# Designing a minibinder against a GatB/YqeY domain

A surface that mixes charged and nonpolar side chains poses a chemical dilemma: burying the nonpolar parts is favorable, but nearby charges must keep their water or find a partner. The target here, a GatB/YqeY domain-containing protein from Gemmataceae, presents such a surface, mostly on helices. All structures and effects on binding described below are computed, with no experimental measurement behind them.

Target sequence: MSLHDELKNRVTAAVKGGDTLTRDALRTVLGEAQAEAVRRKTEATDEVVLAVVKKTVAGLKETIPLAKQAGRDTTQQEAELALLELLLPKSWDQETIAAALAPHRDELRAAKNDGQAMGVAMKILKSKGAVTNPEDVKVAVAATRSEHP

Starting minibinder, 70 residues: SMTLKQKLEKLLERPDVTKAELLREVLAYEKENGPGAVPEQIEVLQQLINDESIPYSHRAALYRVYKVFA

Modelled complex:
């Protein structure tokens, strides 16, 4: 079952349960995913749907503080953010990243600079199916390149 | 100077305009014109959200901005 179909099923369940927040949030994601698929000239694949979810989460993280600073009630936006974050795969923590990079220490230490080392690390982590954020990868790379305790 | 609708339409000329940019513009309008401007902000946002000549992605971004006020 695709993520698109799973979200459609969740909208149906939200309608039955009277969960208007979930219904509205997921309907909006599905509509945006369809529009994005059209723009990319593709179907609404899992990748397209997740890209929309990630963009929506990033947008809420930027707009919620602005709305709060202006004195607006952000309860609904905060609940939408929490809901959508659960759809995103969990990122690996720094320890897990470092463990995955450890067999490649010599290659990482051979990199000319931190930028090249990050590129090497991202390629390795991608090949292992890792879900990471750049800040945690950067810390793990630095730890791996330093002299091993 | 420019109306709120004109300011938002200018921002929407950019395909990469963000929700934060749209929200900042509406909040700046409210700050300049006082809280009595909120009904106008809602009406303008509703007009643009219902304007089918505007790409769906832009209308969805406006809808999320609208939800801050409604």
């Amino acid at each position: 079952m695709s993520l698109h179909d799973e979200l459609k099923n969740r909208v149906t369940a939200a309608v039955k349960g009277g969960d208007t927040l979930t219904r509205d949030a997921l309907r909006t994601v599905l509509g945006e995913a369809q529009a994005e698929a059209v723009r990319r000239k593709t179907e609404a694949t899992d990748e397209v749907v997740l890209a929309v979810v990630k963009k929506t989460v990033a947008g809420l993280k930027e707009t919620i503080p602005l709305a709060k600073q202006a004195g607006r009630d952000t309860t609904q936006q905060e609940a939408e953010l929490a809901l959508l974050e659960l759809l995103l795969p969990k990122s690996w923590d720094q320890e897990t990243i470092a463990a995955a990079l450890a067999p490649h220490r010599d290659e990482l230490r051979a990199a000319k600079n931190d930028g090249q080392a990050m590129g090497v690390a991202m390629k390795i982590l991608k090949s292992k199916g890792a879900v990471t954020n750049p800040e945690d990868v950067k810390v793990a790379v630095a730890a791996t390149r330093s002299e091993h305790p | 100077s420019m109306t709120l609708k004109q300011k938002l339409e200018k921002l929407l000329e950019r395909p990469d305009v963000t929700k934060a940019e749209l929200l900042r513009e509406v909040l700046a309008y409210e700050k300049e014109n006082g809280p009595g401007a909120v009904p106008e902000q809602i009406e303008v946002l509703q007009q643009l959200i219902n304007d089918e000549s505007i790409p769906y992605s832009h209308r969805a971004a406006l809808y999320r901005v609208y939800k801050v006020f409604a």

The binder meets the target through its second and fourth helices. Helix 2 lies against target T63, L66 and A70, while helix 4 runs from target E32 and A35 toward Q77, E80 and the loop residue R72. Each trial edits the current lead, initially the starting design, and is compared with it. Edits carry forward only when they produce a new lead.

## Trial 1: E52R

E52R reverses the charge of a binder loop residue that has no persistent contact with the target. The predicted effect is essentially neutral, and the current lead stays. The arginine finds no partner either, so this position is probably too remote for its charge to matter.

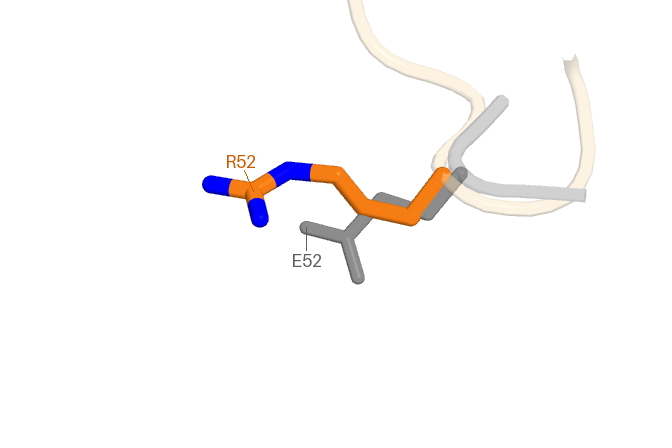
Close-up of E52R, with the old side chain gray and the new one orange; target residues, blue in these close-ups, are too distant to appear here. Only one of the repeated predictions is pictured each time, with dashes for its possible hydrogen bonds; some don't hold up in repeat predictions, and the text doesn't count them.

## Trial 2: A20L

Binder A20, on helix 2, only grazes target E62, T63 and L66, and A20L puts a much larger side chain there. The predicted effect is strongly negative. No reliable binding geometry emerges. Light contact need not mean spare room, and leucine may hold the helices apart.

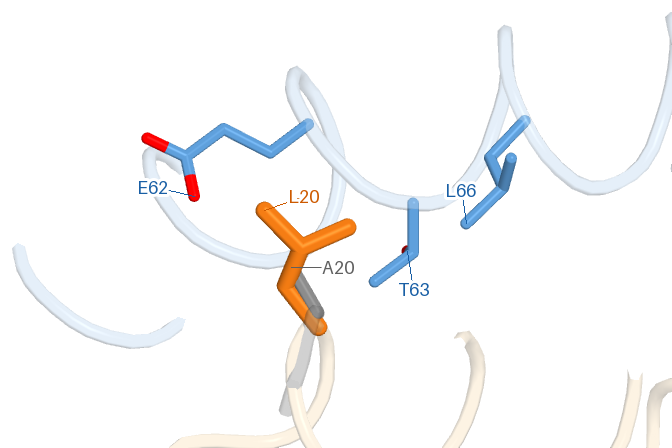
A20L beside target E62, T63 and L66.

## Trial 3: R64K/K67H

R64K/K67H alters helix 4, where binder R64 lies against target T28 and T56 and forms salt bridges with E32 and E80. Binder K67 has a backbone hydrogen bond to target Q77. Together the edits have a large negative predicted effect, and the binder's placement becomes uncertain. Lysine keeps arginine's charge without its reach or flat head, while histidine is mostly neutral; either change could be responsible.

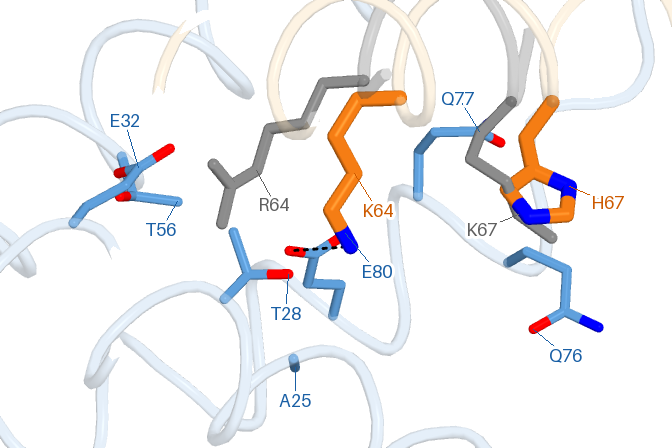
R64K/K67H with target residues including T28, E32, T56, Q77 and E80.

## Trial 4: L23K/R24K

L23K/R24K places lysines on helix 2, where binder L23 rests against target T63 and L66, and binder R24 also leans on L66. The prediction is sharply negative, with no dependable docking arrangement. Burying a charge in place of leucine is a plausible cost, though the edits are not separated.

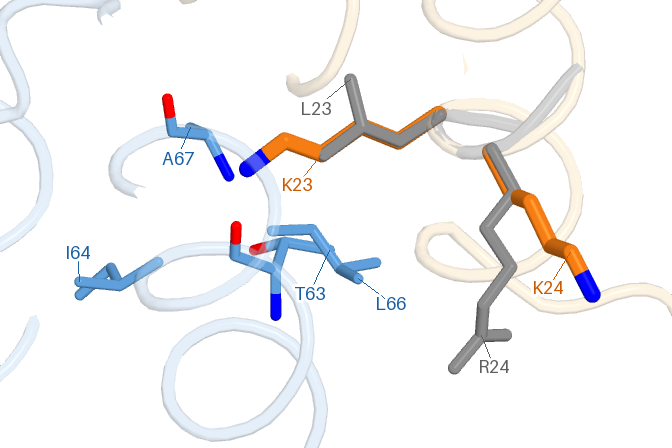
L23K/R24K, superimposed on the earlier design's pose, near target T63, L66 and A67.

## Trial 5: R24K/K67N

R24K/K67N shortens both binder R24, which touches target L66, and binder K67, whose backbone bonds to target Q77. The predicted effect is negative. Both contacts survive, but binder R64 loses its salt bridge to target E32. The edits may shift the binder or weaken its attraction to the site's acidic residues, and neither can be singled out.

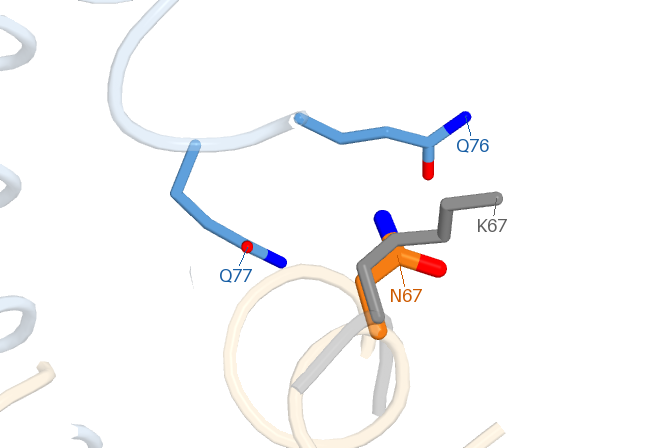
K67N next to target Q76 and Q77.

## Trial 6: R64Q/K67R

R64Q/K67R neutralizes binder R64, the partner of target E32 and E80, and enlarges binder K67 beside target Q77. This pair comes out strongly negative in the prediction. Binder R67 keeps the backbone hydrogen bond, but Q64 merely brushes target T28 and E80. Giving up the salt bridges with little packing in return may explain the loss, although K67R could contribute.

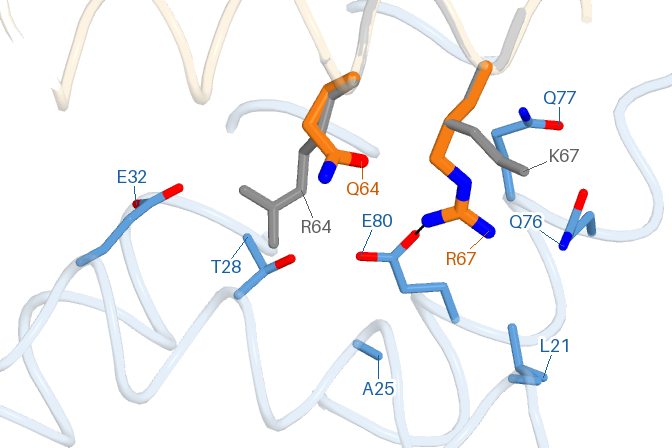
R64Q/K67R among target residues including T28, E32, Q77 and E80.

## Trial 7: L23I

L23I swaps the binder leucine against target T63 and L66 for its isomer. The predicted effect is negative and large, leaving no well-defined complex. Size and hydrophobicity are preserved, which points to shape: isoleucine branches next to the backbone and may not fill the same space.

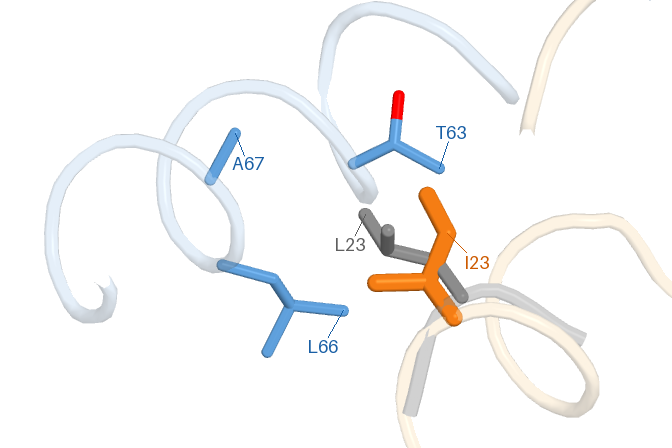
L23I facing target T63, L66 and A67.

## Trial 8: L23N/R64L

L23N/R64L makes binder L23, against target T63 and L66, polar, and makes binder R64, paired with target E32 and E80, nonpolar. A strongly negative effect is predicted, and the binder has no trustworthy placement. Asparagine is costly to bury and leucine cannot form salt bridges. Since position 23 already looks sensitive, this says little about leucine at 64.

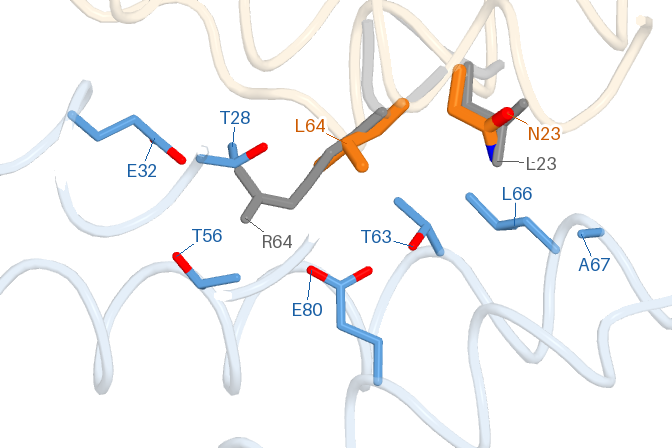
L23N/R64L, overlaid on the earlier design's pose, with target residues including E32, T63, L66 and E80.

## Trial 9: F69L

Near the end of helix 4, binder F69 lies against target R72, and F69L removes its ring. Here the predicted effect is negative. A backbone hydrogen bond to R72 replaces the packing, and binder V68 reaches target Q77. An aromatic face probably suits arginine's flat, charged head better than an aliphatic group does.

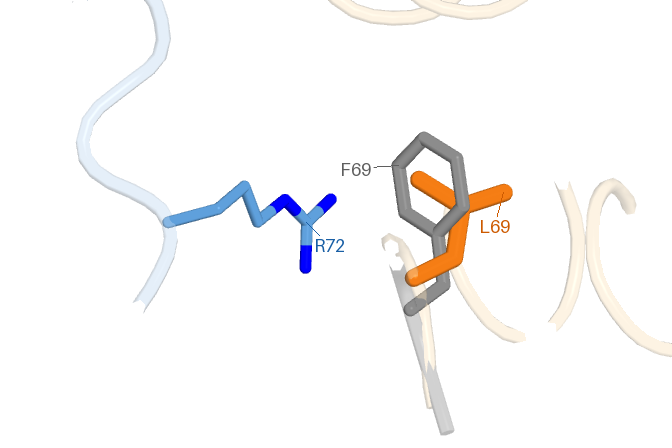
F69L alongside target R72.

## Trial 10: A20G/L23M

A20G/L23M removes the binder methyl group that skims target E62, T63 and L66, and replaces the leucine against T63 and L66 with methionine. The combined predicted effect is heavily negative. Yet M23 retains those contacts, and target E62 gains hydrogen bonds to binder T18 and the G20 backbone, plus a salt bridge to binder R24. Binder V68 also meets target Q77. These contacts do not explain the loss; greater flexibility in both new residues might.

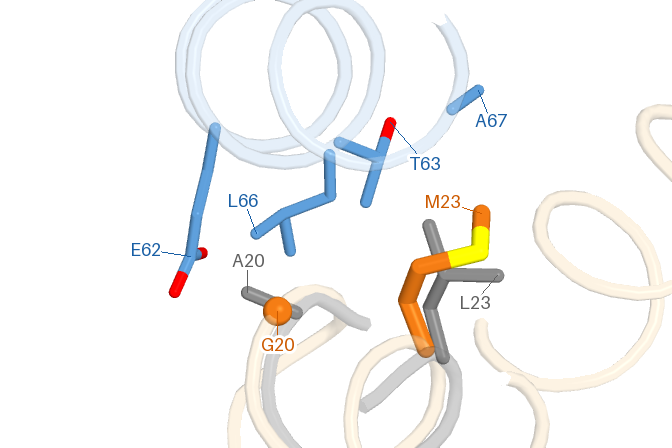
A20G/L23M opposite target E62, T63, L66 and A67.

## Trial 11: L23Y

L23Y brings an aromatic ring to the binder position that contacts target T63 and L66. Its predicted effect is strongly negative, and the docking is unresolved. Tyrosine is probably too bulky and rigid for the space leucine occupies.

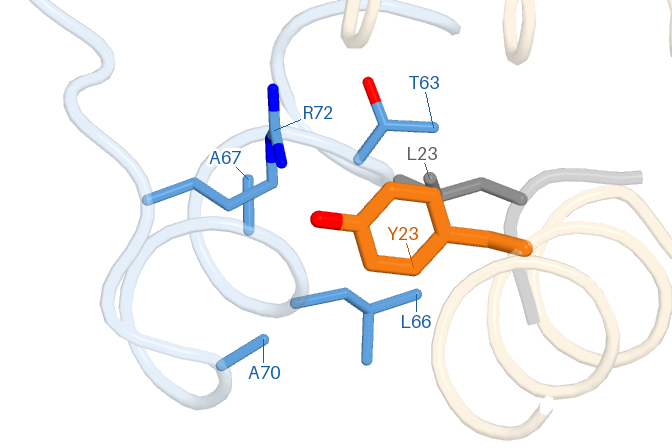
L23Y near target T63, L66, A67, A70 and R72.

## Trial 12: R24F

R24F exchanges the binder arginine lying across target L66 for phenylalanine. The prediction shows a large negative effect, with no convincing bound arrangement. A ring might seem a natural neighbor for leucine, but this spot may need a long, flexible chain that can cover L66 while keeping its charged tip exposed.

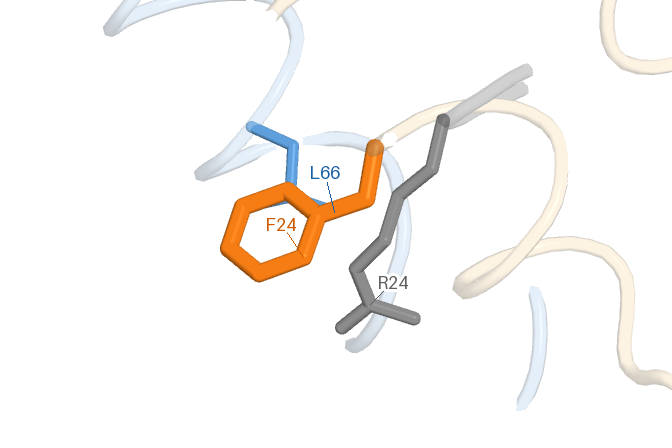
R24F beside target L66.

## Trial 13: L23M

L23M, now alone, replaces the binder leucine touching target T63 and L66. The predicted effect is markedly negative. Methionine reaches the same residues, and binder V68 gains target Q77, so the contacts offer no clear explanation. This edit suffices for a loss like that in trial 10, leaving glycine's role there unknown. Taken together, the variants at 23 suggest a close fit to leucine's shape.

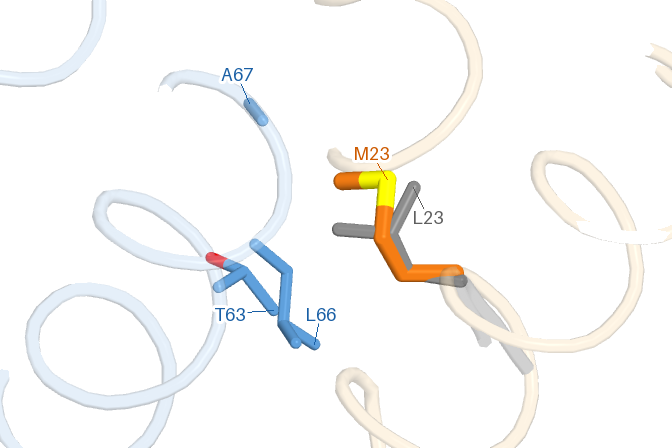
L23M against target T63, L66 and A67.

## Trial 14: R64M/V68I

R64M/V68I removes the binder arginine that contacts target T28, T56, E32 and E80, and enlarges the valine resting on target A67 and R72. The predicted effect is positive, and this design becomes the current lead.

Binder M64 gives up the salt bridges and settles against target T56, G59 and L60, while I68 adds target Q77 to valine's contacts. Elsewhere, binder Y63 meets target D24, and binder K19 lies against target G59, close to the like charge of K55. Methionine may reach nonpolar surface that lysine and glutamine suit poorly and branched leucine may not fit. However, every edit at 64 comes with another, so the credit stays with the pair.

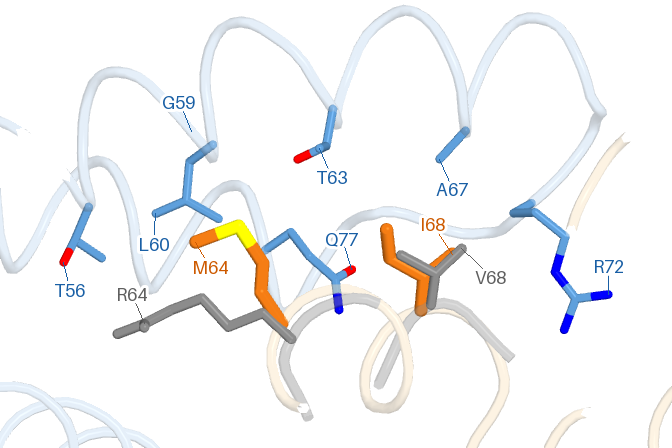
R64M/V68I with target residues including T56, G59, L60, A67, R72 and Q77.

## Trial 15: R24H

In the new lead, R24H replaces the binder arginine on target L66 with a shorter, mostly neutral ring. This has a negative predicted effect. H24 makes no lasting target contact, and although binder K19 is no longer close to target K55, that does not compensate. As with phenylalanine, arginine's reach and charge are probably missed.

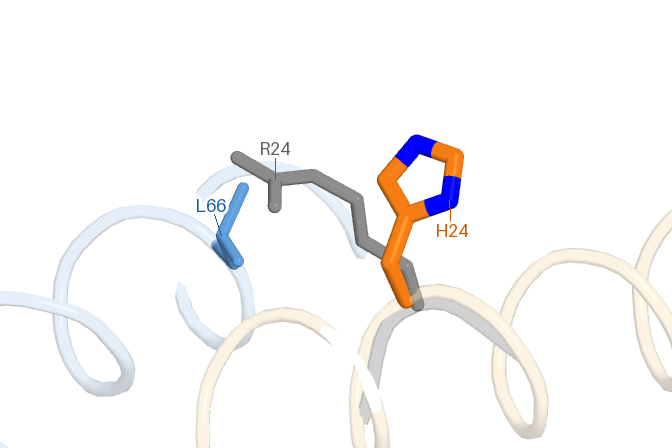
R24H near target L66.

## Trial 16: F69Q

F69Q puts a polar amide in place of the binder ring against target R72. The effect is predicted to be negative. Glutamine hydrogen-bonds to R72, but binder K19 and M64 both lose touch with target G59. As with leucine, a hydrogen bond seems a poor trade for aromatic packing.

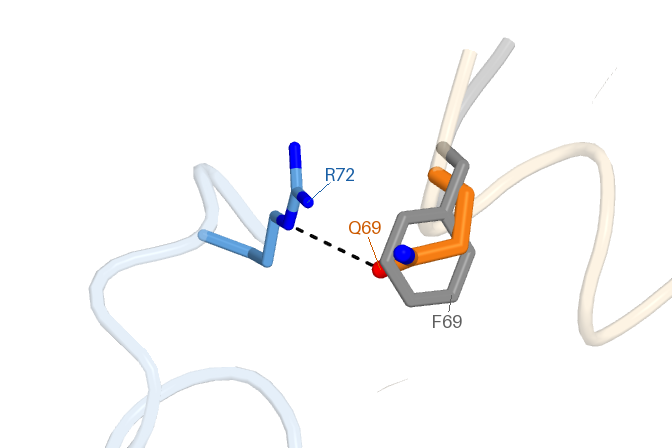
F69Q next to target R72.

## Trial 17: L27N/F69M

L27N/F69M changes binder L27, which covers target L66 and A70, along with the ring against target R72. The predicted effect is severely negative, and no binding mode can be trusted. Asparagine would suit that nonpolar patch poorly, and methionine lacks an aromatic face, but their shares cannot be separated.

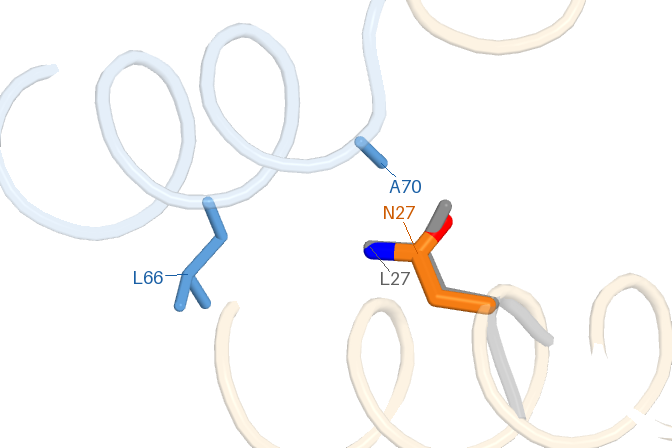
L27N, laid onto the earlier design's pose, by target L66 and A70.

## Trial 18: K19M

K19M removes the charge from binder K19, which touches target G59 and sits near the positive K55. The prediction is positive, and the edit carries forward into the current lead.

Methionine keeps G59 and adds target T63. Binder A20 now rests on target E62, binder R24 forms a salt bridge with E62, and binder S57 meets target E32. Binder M64 loses target G59, and binder K67 loses its backbone bond to target Q77. The likely benefit is that a similarly long, neutral chain relieves repulsion while covering more of the target helix.

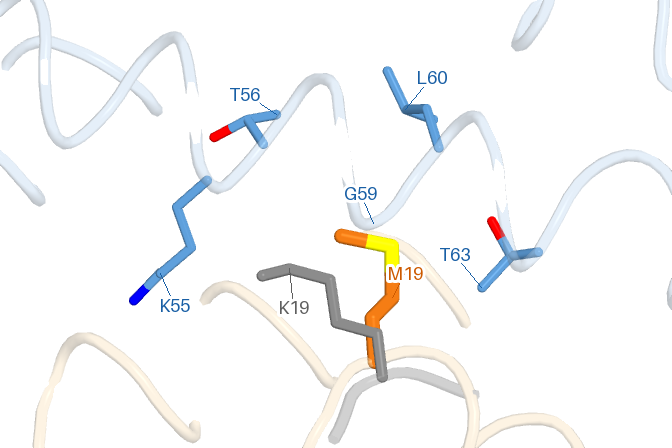
K19M with target K55, T56, G59, L60 and T63.

## Trial 19: Y63R

Binder Y63, on helix 4, both lies against and hydrogen-bonds to target D24, and Y63R puts a positive charge there. The predicted effect is negative, so the current lead stands. R63 makes no stable target contact, and binder K67 loses its salt bridges to target D24 and E80, though binder M19 gains target T56. Tyrosine may hold this region in an arrangement that a flexible arginine cannot maintain.

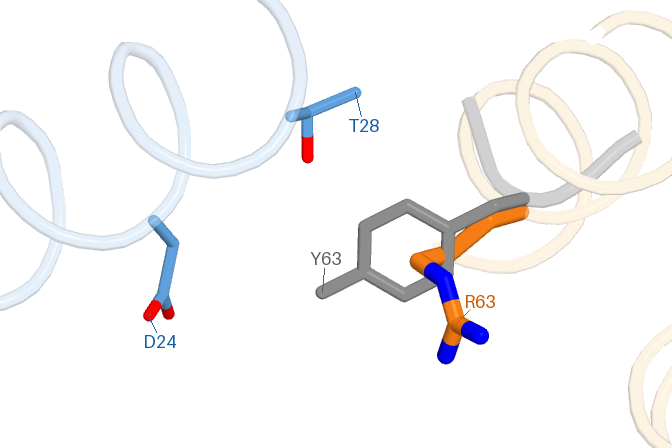
Y63R near target D24 and T28.

## What this target wants from a binder

The best design overall carries K19M/R64M/V68I. Its predicted effect relative to the start is positive, and its interface is modelled with confidence.

Final sequence: SMTLKQKLEKLLERPDVTMAELLREVLAYEKENGPGAVPEQIEVLQQLINDESIPYSHRAALYMVYKIFA

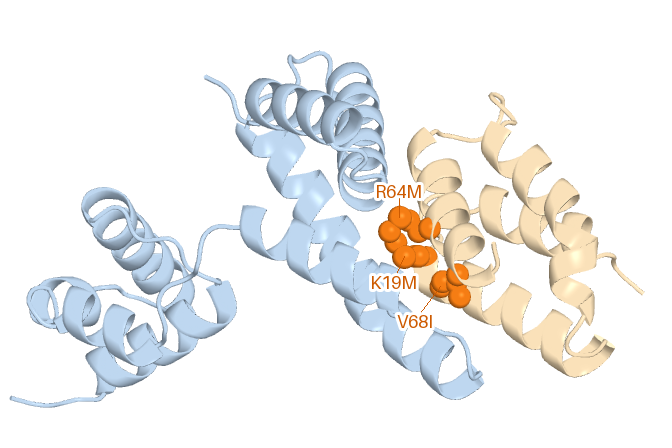
The final complex, with the target pale blue, the binder pale orange and the side chains that differ from the start as orange spheres.

On binder helix 2, the predictions favor neutral methionine at 19 against target G59 and T63, small alanine at 20, and specifically leucine at 23 against target T63 and L66. Arginine at 24 covers target L66 and pairs with E62. Binder L27 continues the nonpolar strip to target A70, though it is never edited alone.

On binder helix 4, they favor tyrosine at 63 against target D24 and phenylalanine at 69 against target R72. Methionine at 64 and isoleucine at 68 are favored as a pair, the former finally resting on target L60 and E80, the latter on target A67, R72 and Q77. Binder K67 bridges target D24 and E80, but its value is never isolated. Binder E30, paired with target R72, and binder Y56, against target G31, E32 and A35, remain untested.

The predictions argue against a positive charge near target K55, extra bulk at binder 20, reshaping 23, rings at 24, and removing the rings at 63 or 69. Overall they favor closely fitted nonpolar and aromatic packing supported by well-placed charges, and an added polar contact is no guarantee of stronger predicted binding.